Side-chain swaps in a nanobody against ADP-ribose pyrophosphatase

The target, ADP-ribose pyrophosphatase from Bacillota: MIYEEKTMKSEKIYEGKILSVRVDTVELPDKKYSKREIVEHPGAVAIVAITDEKEIVLVKQFRKATETVLLEIPAGKLEINEHPQDCAIRELKEETGLEAKKIEYILDYYSSPGFANEKVHIFIASELLSGEAELEEDEYIDVVKVNMDEALEMINNGTIKDGKTIIGIFMAYNKLNNNE

The starting nanobody (VHH): EVQLLESGGGLVQPGGSLRLSCAASGFSFSTIDMSWVRQAPGKGPEWVSGIDAGGRYTYYADSVQGRFTISRDNSKNTLYLQMNSLRAEDTAVYYCARTILLPDGSGQVLYSILSRGQGTLVTVSS

Structure prediction before any mutation:
């Protein structure tokens, strides 16, 4: 049986620049108690940018948490009081230099709800115009373009391992093929 | 349509040199990593060398390090492989390939081959 866990006590144990961590003591059925370790995150956006030649814009970026270079769609963290679409426009420009005449919201999802409240918002961007990227001082990002079939194959063979990228590519594939 | 046309192969004596070229069309050349892959008779394919989309970073298999030099000219949509100090074991069909290169922190590179050309034969024999 599913029930809501009432918070009896909440304690923040870490506050960083990217995330914070709290521990909640929660009430379970029969007056039992447990602790929940929760990562708080402001949320993120990710952008499937599609060229007029039907190529998907990807970035290569070293991810310290996995100790690897990953192939991802452009993405970034929401700023305080920033709307997701404004963030998507800003992050696409900053990481790739691209501006889009057309941008569409596709979905949002929780990335790891077992311990984090991060919500990721995915957009599709098209009718792209080139410009100069505006990377942060500590960002090192390479841009590549691949067609849809190549992106799908890279998901199937494990070259693409990033979740928002897998979801974004599949959603773009479905949208382009189904025209709903 | 992606097209990759290799040239510059031929017969050369051990210790000699060859320069391979690959003319590319049908895709945005400057926005994709490129590699050379070779296949010796009766053997499986072997990745030889790679270069990132911007031409800033180059990578080599241990078997060719120090003897081969990969380069690209994004203004001419052309990939090159300068092969020096050639050995009999370098005999193979050499393919130009569109690739994704993912360097790891150990100095090795993971790669995925997206497409390749028809190849050019290099024969190293006395």

The site spans target strands and a neighboring helix. Its hydrophobic residues L71, V144 and M154 are accompanied by the charged K60, D142, K145 and E150, and by T159 in a loop. The nanobody meets this surface with its binding loops, CDR1, CDR2 and CDR3. Residues are numbered sequentially along each chain, not by an antibody scheme.

Every structure and binding outcome here comes from calculation rather than experiment. Each candidate makes a swap in the working design, the best sequence so far, and is compared with it.

Candidate 1. I32Y changes a CDR1 residue that only grazes target V144, K145 and V146. Predicted affinity is lower, and the swap is dropped. The calculation gives no reliable pose, so new contacts are unknown; tyrosine may be too bulky for this spot.

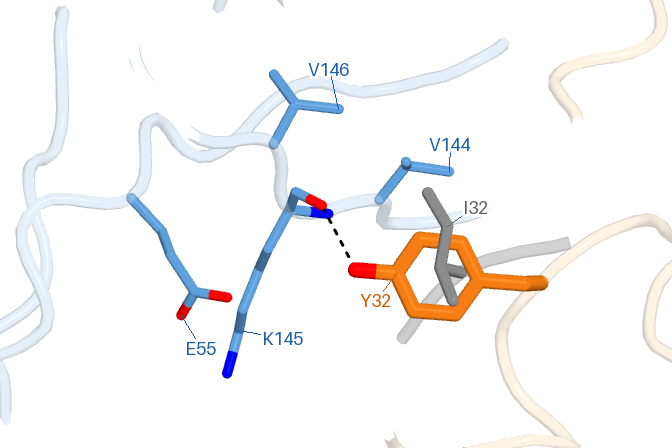
I32Y near target V144, K145 and V146, with the old side chain in gray, the new one in orange and target residues in blue. The close-ups each come from a single predicted structure, whose polar contacts are dashed; the discussion ignores those that don't recur across predictions.

Candidate 2. L101W alters a CDR3 residue whose backbone hydrogen-bonds to target K60. This candidate is predicted to bind far worse, and it cannot be placed on the target with confidence. Tryptophan offers the same backbone groups, so its large ring system is the likely obstacle.

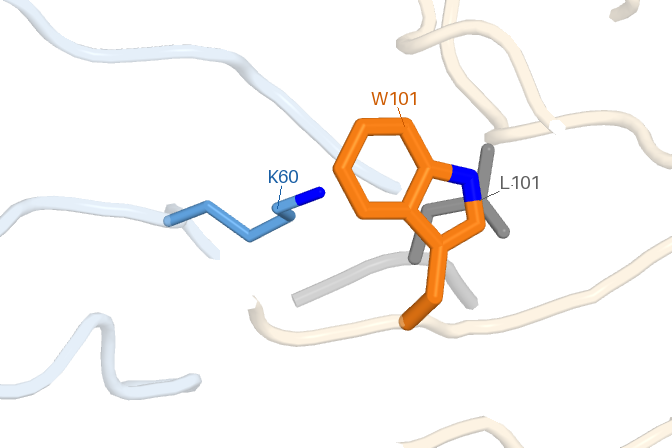
L101W beside target K60.

Candidate 3. R56I replaces the CDR2 arginine that forms a salt bridge with target D142. The result is expected to be a weaker binder, and its pose is uncertain. Isoleucine cannot pair with a carboxylate, and losing the positive charge may also expose repulsion between binder D52 and target D142.

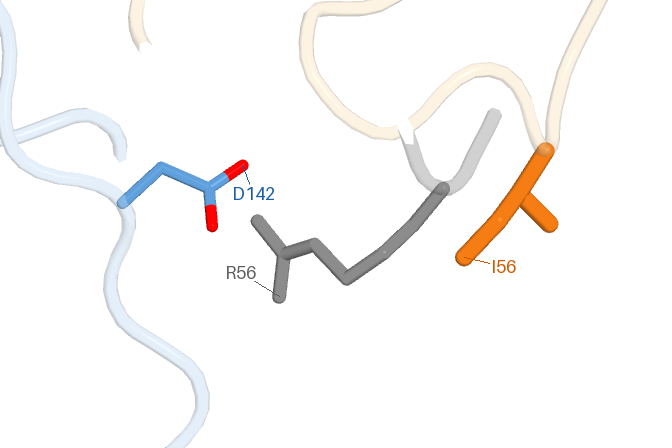
R56I with target D142.

Candidate 4. I100F puts an aromatic ring in CDR3, where isoleucine nestles against target L71, V144 and M154. The calculation strongly disfavors it and finds no convincing pose. Both side chains are hydrophobic, which suggests that the patch is selective about size and shape.

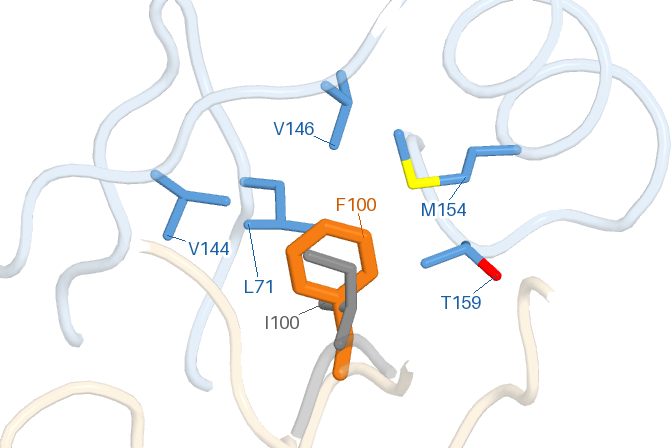
I100F among target L71, V144 and M154.

Candidate 5. D33E lengthens the CDR1 acid that makes a salt bridge with target K60. Predicted affinity is far lower, so the starting sequence remains the working design. There is no dependable pose to inspect, but since the charge is unchanged, the extra methylene may put the carboxylate out of position.

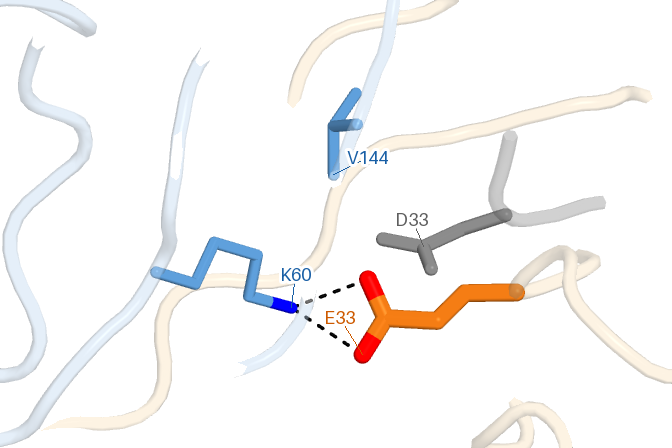
D33E with target K60 and V144.

Candidate 6. P103M replaces a CDR3 proline in marginal contact with target V69. Predicted binding is about the same, and proline stays. M103 forms a backbone-to-backbone hydrogen bond with that valine. Any benefit may be offset by losing the rigidity that proline gives a loop.

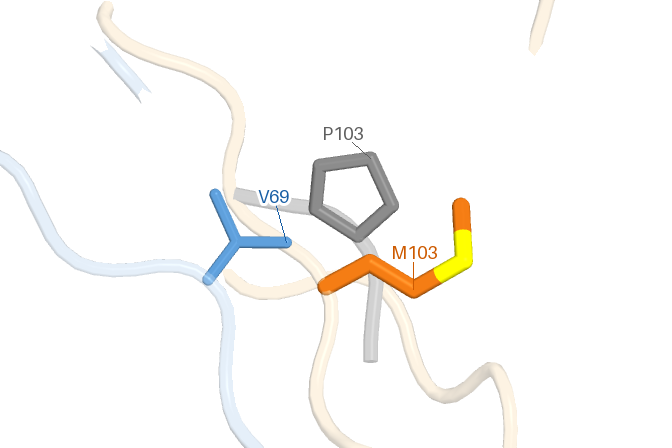
P103M next to target V69.

Candidate 7. T31S removes a methyl group from a CDR1 residue that rests against target K145 and shares a backbone-to-backbone hydrogen bond with it. The candidate is predicted to bind better and becomes the working design. Serine keeps the same contacts, so they do not explain the gain. An unbranched side chain may let the backbone settle more comfortably.

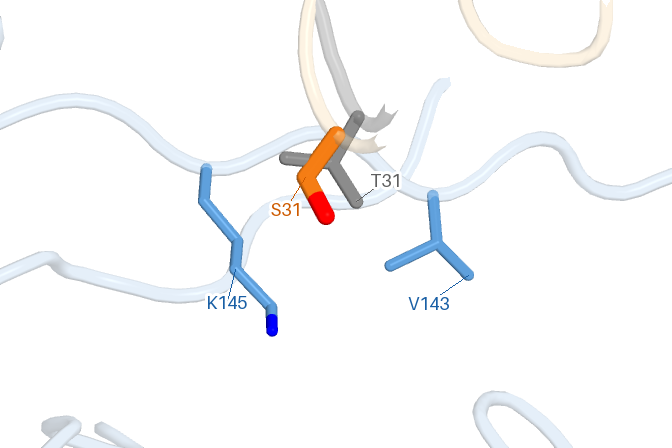
T31S alongside target V143 and K145.

Candidate 8. S31E places an acid at the same position, where serine lies against target K145 and bonds to its backbone. Predicted affinity falls sharply, and serine is kept. E31 only brushes target V143 and K145, without the hydrogen bond. Binder I100 also loses its packing against target V144, as does binder L114 against target M154. A nearby lysine does not guarantee a salt bridge, and glutamate seems instead to unsettle the wider interface.

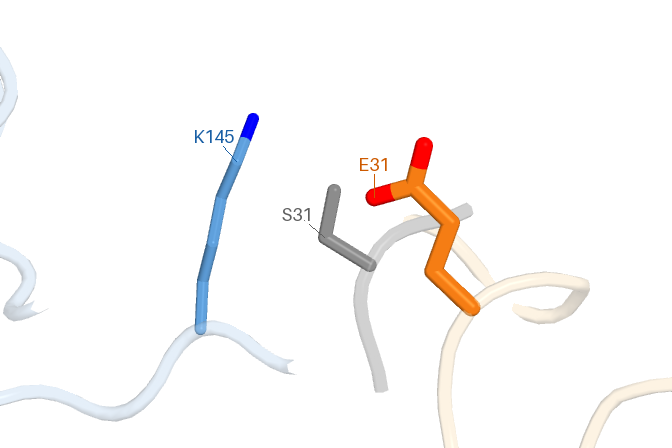
S31E beside target K145.

Candidate 9. S28T adds a methyl group to a CDR1 serine that lightly touches target E55 and K145. Predicted affinity is essentially unchanged, and the swap is not carried forward. T28 hydrogen-bonds to target E55, but such a bond may do little more than replace one with water.

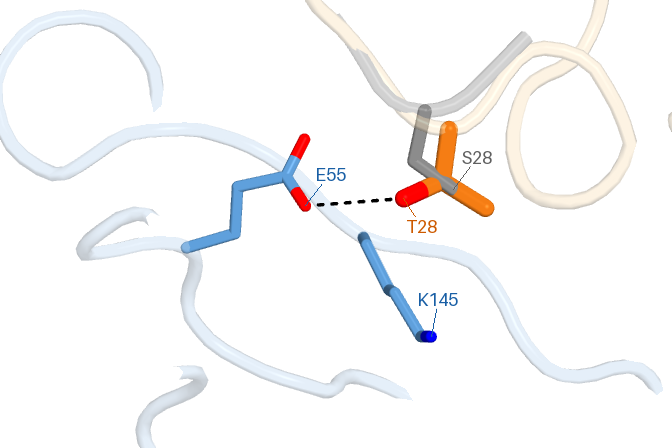
S28T with target E55 and K145.

Candidate 10. R98K exchanges one positive residue for another in CDR3, where arginine forms a salt bridge with target E150. The calculation favors the swap, and it joins T31S in the working design. Lysine keeps the bridge and also packs against that glutamate, while binder S28 gains a hydrogen bond to target E55. The slimmer charged group probably allows a closer fit to the helix.

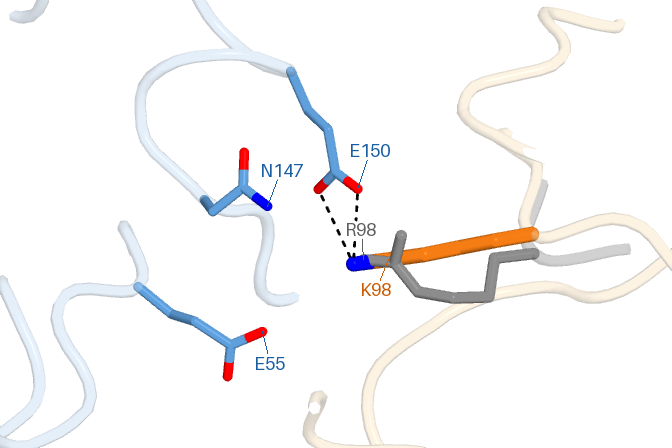
R98K with target E55, N147 and E150.

Candidate 11. L101S puts a small polar residue in place of the CDR3 leucine whose backbone bonds to target K60. It is predicted to bind worse, so leucine stays. The hydrogen bond survives, leaving the loss unexplained by contacts. Taken with L101W, this suggests that a medium-sized hydrophobic side chain helps shape the loop.

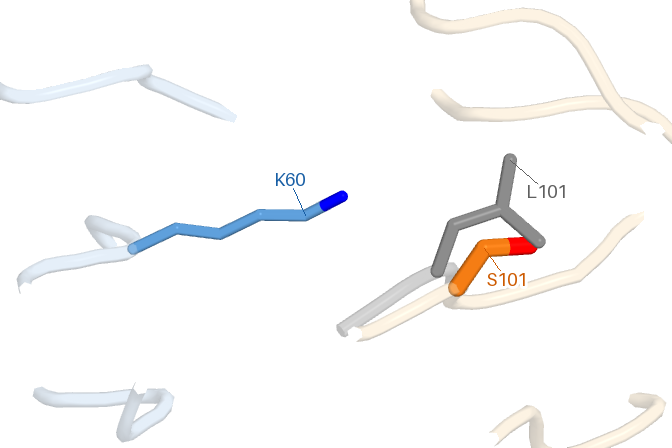
L101S near target K60.

Candidate 12. S31Y brings an aromatic ring to the CDR1 position where serine contacts target K145 and pairs with its backbone. This candidate is expected to be a stronger binder and takes over as the working design. Tyrosine preserves the hydrogen bond and lies across target V143, V144 and K145. The broader packing along the strand likely accounts for the gain.

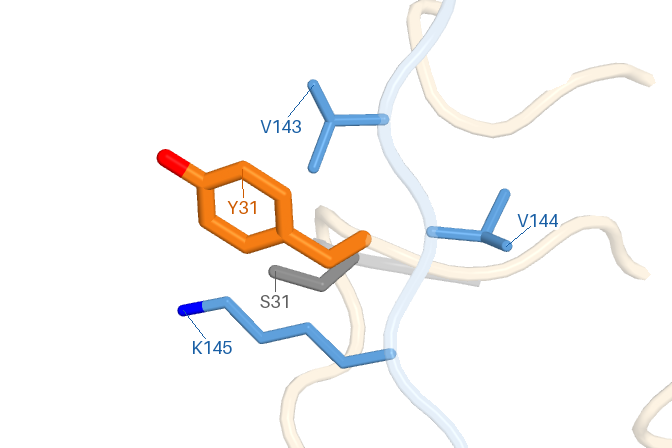
S31Y with target V143, V144 and K145.

Candidate 13. Y31P substitutes proline for that tyrosine, which covers target V143 through K145 and bonds to the strand's backbone. Predicted affinity is much lower, and tyrosine is retained. No trustworthy pose emerges. Proline lacks an amide hydrogen and restricts backbone angles, either of which could disrupt pairing with the strand.

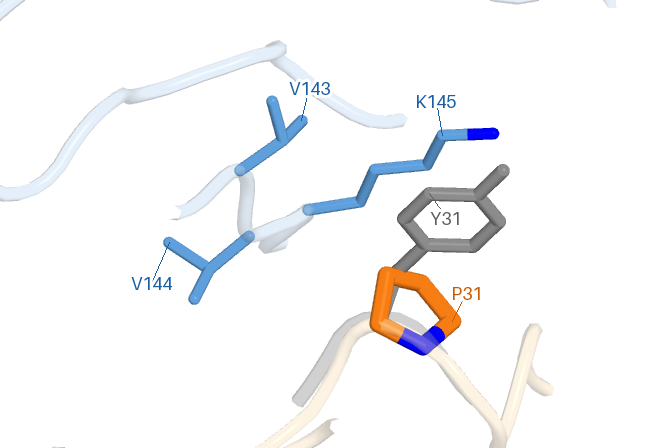
Y31P laid onto the working design's pose, with target V143, V144 and K145.

Candidate 14. F27H changes a CDR1 phenylalanine that only skims target E55. The swap is heavily disfavored by the calculation and is set aside. H27 makes faint contact with target E53, binder S28 loses its backbone hydrogen bond to target E55 (gained with S31Y), and binder S112 loses its bond and packing with target T159. Phenylalanine may support the loops from within the nanobody, a role that a more polar ring would fill poorly.

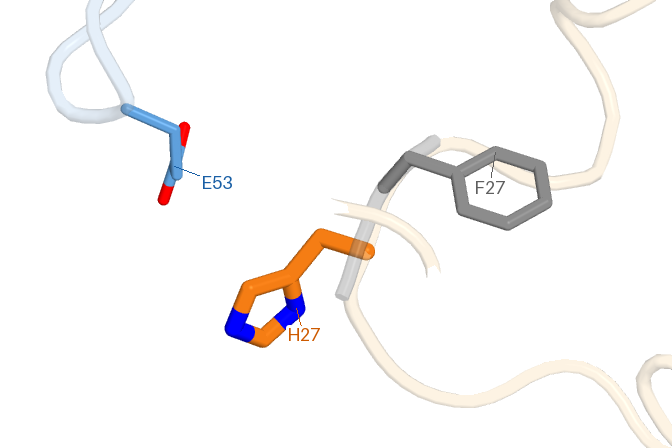
F27H near target E53, with the old binder laid onto the new pose.

Candidate 15. I100A trims the CDR3 side chain that sits against target L71, V144 and M154. The candidate is predicted to bind far worse, and isoleucine remains. Alanine scarcely reaches target L71, M154 and T159. Binder L102 shifts from target K60 to L71, binder S112 gains a hydrogen bond to target N157, and binder K98 no longer packs against target E150. The rearrangement apparently cannot make up for an underfilled hydrophobic patch.

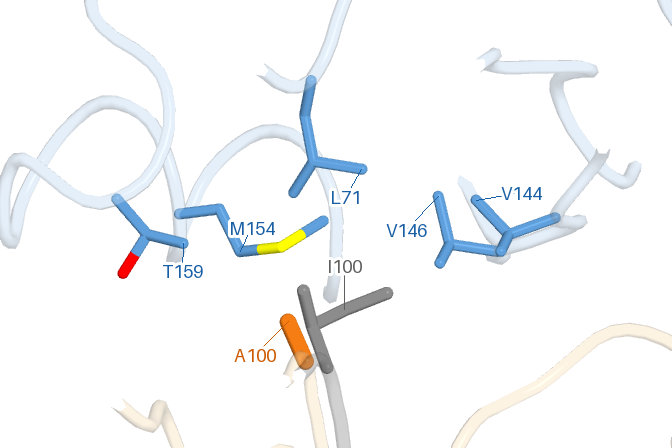
I100A among target L71, V144, M154 and T159.

The best design overall carries T31Y/R98K and is predicted to bind far better than the start, with a confidently modelled interface: EVQLLESGGGLVQPGGSLRLSCAASGFSFSYIDMSWVRQAPGKGPEWVSGIDAGGRYTYYADSVQGRFTISRDNSKNTLYLQMNSLRAEDTAVYYCAKTILLPDGSGQVLYSILSRGQGTLVTVSS

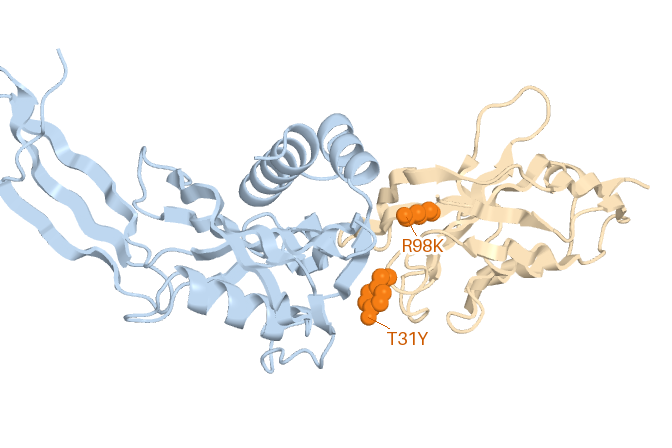
The whole final complex, with the target in pale blue, the binder in pale orange and the T31Y/R98K side chains as orange spheres.

Against this target, the predictions favor a binder that fills the hydrophobic patch closely and pairs with the strand beside it. Binder I100 suits target L71, V144 and M154 far better than alanine or phenylalanine does. Binder position 31 should keep its backbone bond to target K145, with tyrosine the best residue tried. The preferred charge pairs are binder D33 with target K60, binder R56 with target D142, and binder K98 with target E150. Binder L102, S112 and L114 add packing in the model, though none is varied here.

The calculations argue against glutamate or proline at binder position 31, a longer acid at 33 and isoleucine at 56. They also favor keeping binder F27 and L101, whose side chains seem to matter despite little direct contact with the target. An added hydrogen bond alone, as at binder positions 28 and 103, does not ensure higher predicted affinity.